# Variants of an antibody Fv against Sphingobacterium MepB

The target is the MepB protein of Sphingobacterium: MYFSKIKKHYLLMPVATHTNLIIRLIERLYLPVSQLQQLQFDKESSSYHAASFIAEDQNILFRKANITPKKIGQFVTLWKRNSSSGETQPFDTTDQVDRVIILVTDKDRYGVFIFSAEILRKMKIFTHENITGKRGFRVYAPWDNPENKRAMKTKEWQISYFEYLEPDRIESKSILLA

The starting Fv, with its heavy (HC) and light (LC) chains each numbered sequentially: VH: QVQLQESGPGLVKPSETLSLTCTVSGFSIRSYRLHWVRQAPGKGLEWLGVIRLNGGTEYNTPFTSRLTISVDTSKNQFSLKLSSVTAADTAVYYCARAYIYTFDHWGQGTLVTVSS VL: EIVLTQSPDFQSVTPKEKVTITCRASQSIDYALHWYQQKPDQSPKLLIKHATPLESGIPSRFSGSGSGTDFTLTINSLEAEDAATYYCQQRRREPLTFGQGTKLEIK

A model of the two together, with the target as the first chain:
Amino acid sequence: MYFSKIKKHYLLMPVATHTNLIIRLIERLYLPVSQLQQLQFDKESSSYHAASFIAEDQNILFRKANITPKKIGQFVTLWKRNSSSGETQPFDTTDQVDRVIILVTDKDRYGVFIFSAEILRKMKIFTHENITGKRGFRVYAPWDNPENKRAMKTKEWQISYFEYLEPDRIESKSILLA
Amino acid sequence: QVQLQESGPGLVKPSETLSLTCTVSGFSIRSYRLHWVRQAPGKGLEWLGVIRLNGGTEYNTPFTSRLTISVDTSKNQFSLKLSSVTAADTAVYYCARAYIYTFDHWGQGTLVTVSS
Amino acid sequence: EIVLTQSPDFQSVTPKEKVTITCRASQSIDYALHWYQQKPDQSPKLLIKHATPLESGIPSRFSGSGSGTDFTLTINSLEAEDAATYYCQQRRREPLTFGQGTKLEIK
């Protein structure tokens, strides 16, 4: 099980710019970090700024998508490591993940996808029963205009879970000093 | 079933405080943001403000000195207080939930008239 | 503050007619625009989010288009039940703002 029921306290530490950005976004979306439970950062996937936390009684995974060469949209990894084999594998509907937040940025445009576990199951990103999920996938923000039919269908369902973030709120220093 | 229901006095005297309560059911208030929006008779929609579960608020600029939004999670209620009202505050008041900023469910609205 | 200006304010329409409503933003809001329908004596109902995608359960005769500052809501074959006031709403930045509304009535 990815999430622990052990109660842990979170402290806002002097942090690198990436961690600070994640904290500002979490507080923009949910609760002050002083009220979060089990905030953890995954050092293994630093390029995707992986984190997990409990907010409002929900188990939440956080990732940042990355723009890749020669393809419209952004790519994000979403995997866990098998404790026995050491191999990576998709998340599973039994992992008690309630939501997955994926930050997308492009120049001065910021936004998040807030996917429910149900849509990730339905779209076969989470493993469910005998259907193996995905360890990574592409996301398409409103400003991404793919032309092929498969990508257009993917954008169609994803956009329902997308929310813009205000650039001014990302630069606020009040979150940094809490 | 998601429900939001506004309640409070329908008549308020000028200079007094308008006070409304929204009672919610059928969803976890922890997963949504709770907003107040109003509509003067024959006019358009005006966003008043939002409250998060932790009590953090954002108010539309004209209302920052007069508006207080609060939440009582034990009662599944959130409330609005607007002080120093005038006839210009006569409106239908809606509570609404949002998946952040997209209003997917609204209360039925309650008319508040400001008159002597 | 981002001002949304709708056009027209009012339109008298015939069933089966194609109807177009526009919303213009005072500054670019990218795709951050929603459309709502409000029938008489009812609460607003979400039709379209992020300029184009229809909300679940909304008839396919409704469509949205545009980005940046200019947005359009189209009803391709008007039904009598579509008589209502339509509002655009931006969510690019706070304060959240609505257009002034476009009222459609059946002739």

Every structure here is modelled, and every statement about binding is a prediction drawn from scoring those models, not a measurement.

## Trial 1: LC p.Tyr31Arg

Arginine replaces LC Tyr31 in CDR-L1, which rests against target Pro142, Trp143 and Tyr164 and hydrogen-bonds to Tyr164 through its backbone. The variant scores below the starting sequence, which remains the working design. The model cannot place the variant reliably, so its contacts are unknown. A flexible, charged side chain probably suits this cluster of rings less well than an aromatic one.

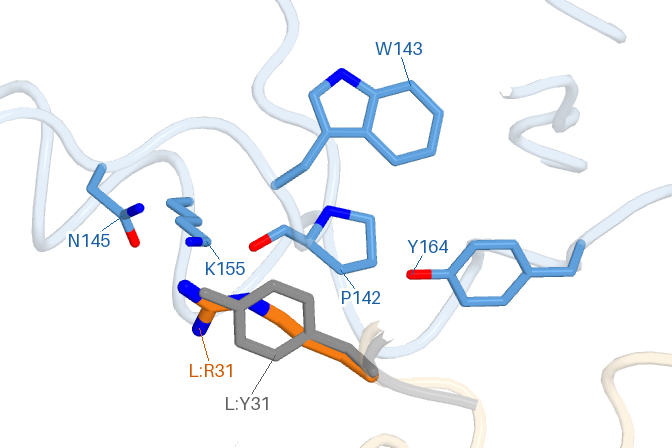
LC p.Tyr31Arg is laid onto the earlier design's pose, with the old side chain in gray, the new one in orange and target Pro142, Trp143 and Tyr164 in blue. Here and below, any dashes link polar atoms that lie close in one sampled model; the text counts only contacts that most of the models share.

## Trial 2: HC p.Asn54Ala / LC p.Arg92Ile

HC Asn54 in CDR-H2, which lies against target Leu31, becomes alanine. Isoleucine replaces LC Arg92 in CDR-L3, which contacts target Tyr164 and Pro167 and hydrogen-bonds to the Leu165 backbone. The result is a predicted gain, and both changes enter the working design.

HC Ala54 only grazes target Tyr30, Leu31 and Pro32, while LC Ile92 keeps the contact with target Tyr164. Elsewhere, HC Arg33 gains a hydrogen bond to the backbone of target Arg28. Nonpolar side chains may suit these largely hydrophobic neighbours better, although neither change can be credited alone.

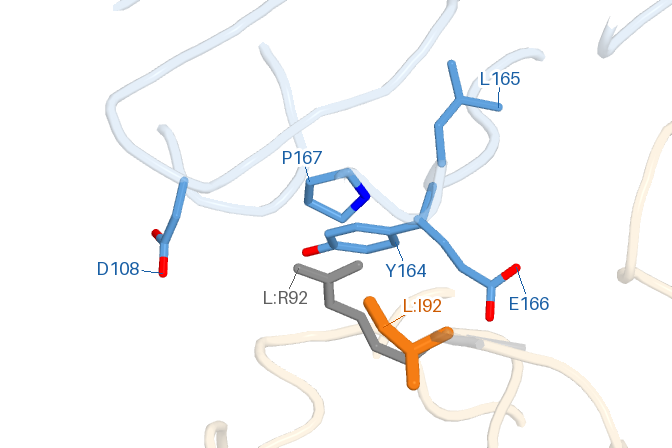
LC p.Arg92Ile is shown with target Tyr164, Leu165 and Pro167.

## Trial 3: HC p.Arg30His / HC p.Ile100Arg

Histidine replaces HC Arg30 in CDR-H1, which touches target Glu56 and forms a salt bridge with Asp57. Arginine replaces HC Ile100 in CDR-H3, which sits against target Leu29 and Glu163. The pair scores far below the working design and is dropped. No dependable structure emerges, but forcing a long, charged side chain against target Leu29 is a plausible cost. The share owed to histidine is unresolved.

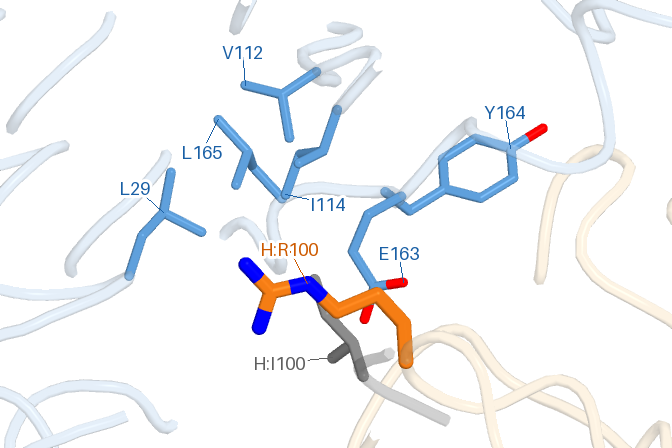
HC p.Ile100Arg is shown among target Leu29, Val112, Ile114 and Glu163.

## Trial 4: HC p.Tyr99Asp / LC p.Ala32Ile

HC Tyr99 in CDR-H3, in contact with target Ile114 and Glu163, becomes aspartate, and LC Ala32 in CDR-L1, against target Tyr164, becomes isoleucine. A large predicted loss follows, so the working design stands. The variant's placement is uncertain. Aspartate may sacrifice nonpolar contact and repel target Glu163, while isoleucine may crowd target Tyr164; either could account for the result.

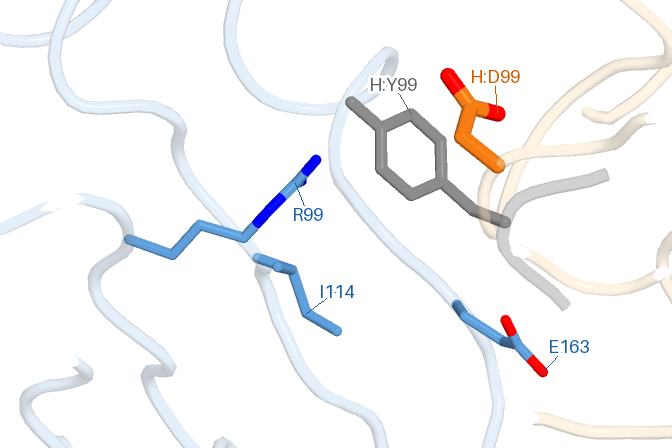
HC p.Tyr99Asp is shown with target Arg99, Ile114 and Glu163.

## Trial 5: LC p.Glu94Tyr

Tyrosine replaces LC Glu94 in CDR-L3, which forms a salt bridge with target Arg169 and hydrogen-bonds through its backbone to target Glu166. The variant scores about level with the working design and is not kept. LC Tyr94 merely brushes target Glu166. The salt bridge thus appears dispensable, perhaps because the nearby acidic residue offsets the attraction.

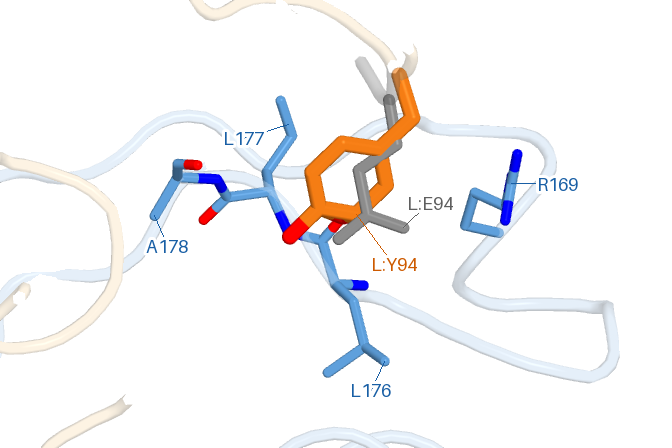
LC p.Glu94Tyr is shown with target Arg169, Leu176, Leu177 and Ala178.

## Trial 6: HC p.Ile100Leu / LC p.Tyr31Ala

Leucine replaces HC Ile100, the neighbour of target Leu29 and Glu163. Alanine replaces LC Tyr31, which touches target Pro142 and Trp143 and bonds through its backbone to Tyr164. This combination scores far below the working design and is set aside. Its contacts cannot be modelled with confidence. Removing the aromatic ring is a likely cost, in keeping with trial 1, though leucine's different branching may also matter.

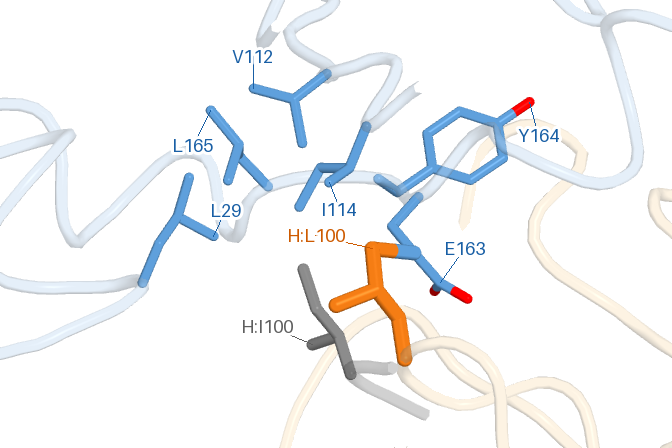
HC p.Ile100Leu is shown among target Leu29, Val112, Ile114 and Glu163.

## Trial 7: HC p.Tyr99Leu

HC Tyr99, still against target Ile114 and Glu163, now becomes leucine. The variant scores above the working design and takes its place. HC Leu99 contacts target Tyr161 and Glu163. New hydrogen bonds join HC Arg33 to the target Leu29 backbone, the HC Ala54 backbone to target Glu56, and the HC Thr102 backbone to target Glu163. A smaller side chain that remains hydrophobic may let the heavy-chain loops settle more closely.

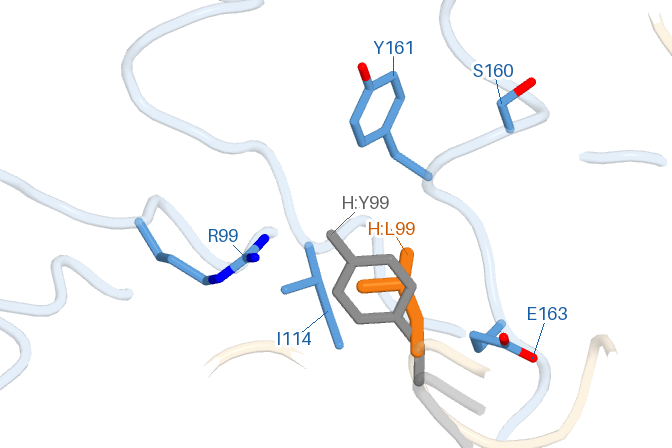
HC p.Tyr99Leu is shown with target Ile114, Tyr161 and Glu163.

## Trial 8: HC p.Arg33Phe / LC p.Pro53Tyr

Phenylalanine replaces HC Arg33 in CDR-H1, which touches target Leu29 and bonds to its backbone while lying near the like charge of target Arg28. Tyrosine replaces LC Pro53 in CDR-L2, which contacts target Ile159. Together they bring a predicted gain, and both are carried forward.

HC Phe33 stays against target Leu29. LC Tyr53 extends along a target helix, touching Lys155, Glu156 and Ile159 and hydrogen-bonding to Lys155. Other contacts shift, with HC Ala54 exchanging its bond to target Glu56 for contact with target Tyr30. Relief of repulsion and wider coverage of the helix are both plausible reasons, which this trial cannot separate.

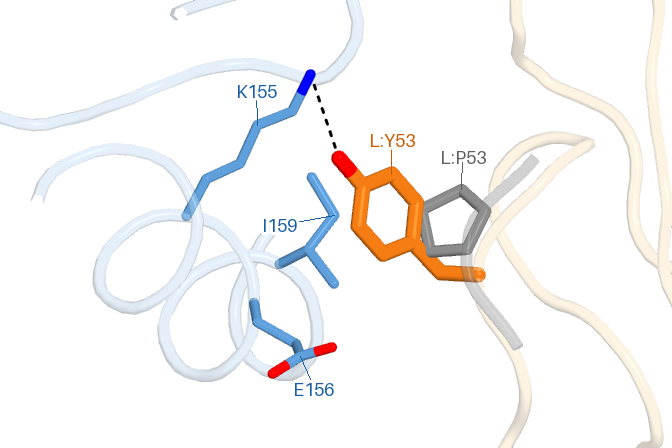
LC p.Pro53Tyr is shown with target Lys155, Glu156 and Ile159.

## Trial 9: HC p.Ile100Leu / LC p.Asp30Met

HC Ile100, now touching target Leu29, Ile114 and Glu163 and bonding through its backbone to Glu163, again becomes leucine. Methionine replaces LC Asp30 in CDR-L1, which forms a salt bridge with target Arg109 and a hydrogen bond with Tyr164. The predicted loss is large, and neither change is kept.

HC Leu100 reproduces the isoleucine's contacts, whereas LC Met30 touches target Arg109 and Tyr164 without either polar bond. Salt bridges from HC Glu58 to target Arg169 and from LC Glu94 to target Arg28 also disappear, as does the LC Tyr31 backbone bond. These contacts point toward methionine as the cause, without clearing leucine.

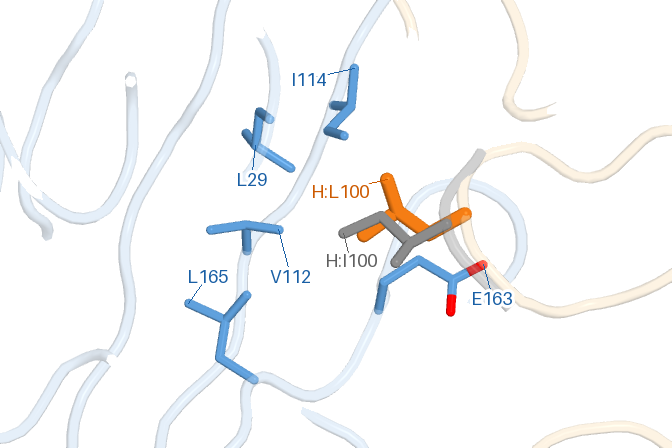
HC p.Ile100Leu is shown with target Leu29, Ile114, Glu163 and Leu165.

## Trial 10: LC p.Asp30Asn

Asparagine replaces LC Asp30, the partner of target Arg109 and Tyr164. The variant scores far below the working design, which is retained. LC Asn30 touches both residues but makes neither the salt bridge nor the hydrogen bond. LC Tyr31 parts from target Pro142 and Trp143, and HC Glu58 loses its bridge to target Arg169, although LC Arg93 gains one to target Glu166. Because asparagine resembles aspartate in size, the negative charge is probably what matters.

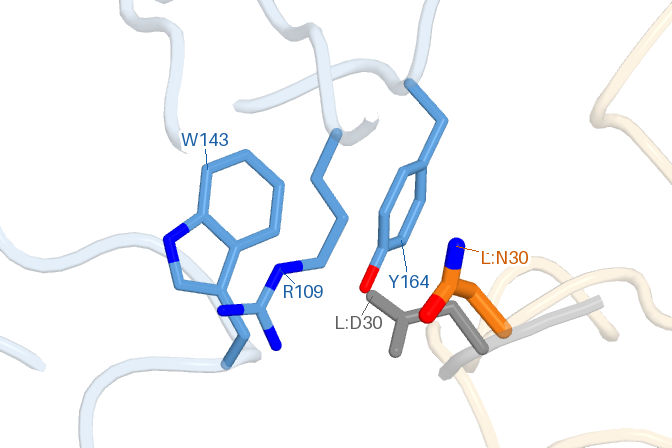
LC p.Asp30Asn is shown with target Arg109, Trp143 and Tyr164.

## Trial 11: LC p.Arg91Gly

Glycine replaces LC Arg91 in CDR-L3, which lies against target Glu163 and Tyr164 and forms a salt bridge with Glu163. The change yields a predicted gain and joins the working design. LC Gly91 scarcely reaches target Tyr164, so the contacts do not explain the result. Burying a bulky arginine may cost more than its salt bridge returns.

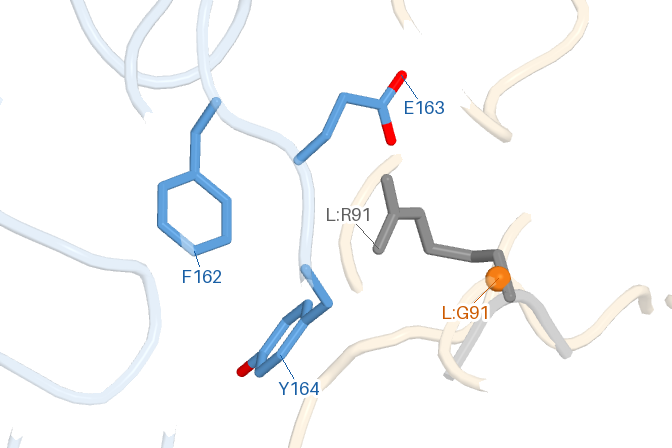
LC p.Arg91Gly is shown with target Phe162, Glu163 and Tyr164.

## Trial 12: HC p.Leu53Phe / HC p.Tyr101Arg

HC Leu53 in CDR-H2, against target Leu29 and Tyr30, becomes phenylalanine. Arginine replaces HC Tyr101 in CDR-H3, which hydrogen-bonds to target Arg28 and, through its backbone, to Glu163. The prediction is essentially unchanged, and the working design stays.

HC Phe53 additionally reaches target Arg99 and Ile114. HC Arg101 keeps the backbone bond and pairs with target Glu166, but approaches the positive target Arg28. HC Leu99 loses contact with target Glu163, and HC Ile100 loses its hydrogen bond there, so benefits and costs may cancel.

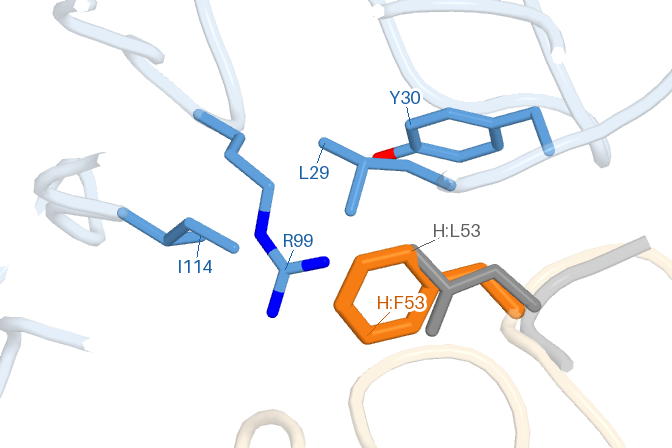
HC p.Leu53Phe is shown with target Leu29, Tyr30, Arg99 and Ile114.

## Trial 13: HC p.Arg30Tyr

Tyrosine replaces HC Arg30, which touches target Glu56, bonds to its backbone and forms a salt bridge with Asp57. With no clear predicted gain or loss, the change is not adopted. HC Tyr30 rests against target Glu56 and hydrogen-bonds to it, which may compensate for the missing bridge.

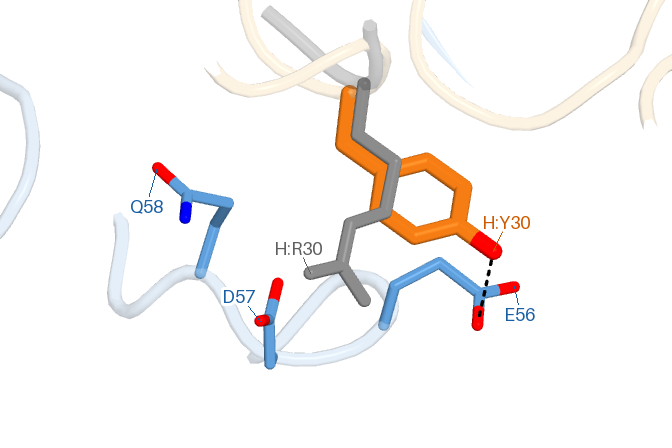
HC p.Arg30Tyr is shown with target Glu56, Asp57 and Gln58.

## Trial 14: HC p.Phe33Tyr / HC p.Leu53Tyr

Tyrosines replace HC Phe33, which contacts target Leu29, and HC Leu53, which contacts target Leu29 and Tyr30. The pair scores on a par with the working design and is not carried forward. HC Tyr33 trades packing for a hydrogen bond to the target Leu29 backbone, while HC Tyr53 adds contact with target Ile114. Both positions seem to accommodate tyrosine without net benefit.

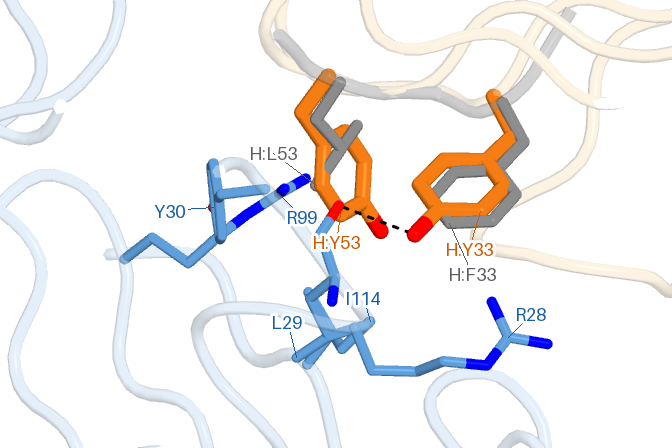
HC p.Phe33Tyr / HC p.Leu53Tyr is shown with target Arg28, Leu29, Tyr30 and Ile114.

## The final design and what MepB favors

The best design is the working design from trial 11: VH: QVQLQESGPGLVKPSETLSLTCTVSGFSIRSYFLHWVRQAPGKGLEWLGVIRLAGGTEYNTPFTSRLTISVDTSKNQFSLKLSSVTAADTAVYYCARALIYTFDHWGQGTLVTVSS VL: EIVLTQSPDFQSVTPKEKVTITCRASQSIDYALHWYQQKPDQSPKLLIKHATYLESGIPSRFSGSGSGTDFTLTINSLEAEDAATYYCQQGIREPLTFGQGTKLEIK

It carries HC p.Arg33Phe / HC p.Asn54Ala / HC p.Tyr99Leu / LC p.Pro53Tyr / LC p.Arg91Gly / LC p.Arg92Ile. It scores far above the start, and its interface is modelled with confidence.

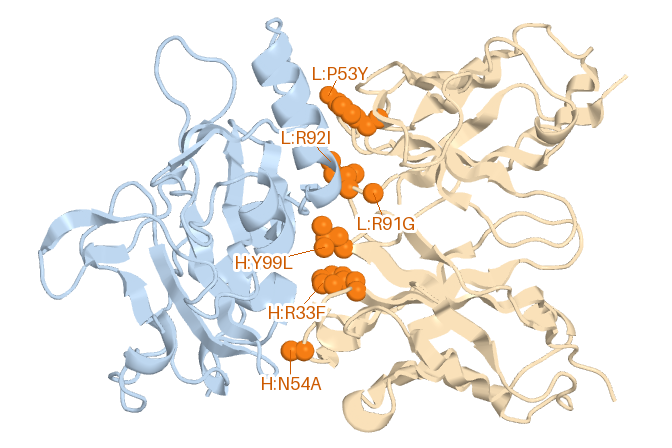
The whole final complex shows the target in pale blue, the binder in pale orange and the side chains that differ from the start as orange spheres.

The predictions favor a binder centred on the target strand bearing Glu163 and Tyr164. In CDR-L1, they call for aspartate at LC position 30, facing target Arg109, and tyrosine at LC position 31, against target Pro142 and Trp143. In CDR-H3, they favor leucine at HC position 99, with the following residues hydrogen-bonding to target Glu163. Hydrophobic HC Ile100 and small LC Ala32 are prudent to keep, although neither is varied alone.

Around this core, glycine is preferred to arginine at LC position 91. Paired changes also support nonpolar HC Phe33, HC Ala54 and LC Ile92, along with LC Tyr53 on the target helix. HC positions 30 and 53 and LC position 94 appear more tolerant. The predictions disfavor neutralizing LC Asp30, removing the LC Tyr31 ring and, less certainly, placing a charge at HC position 99 or 100.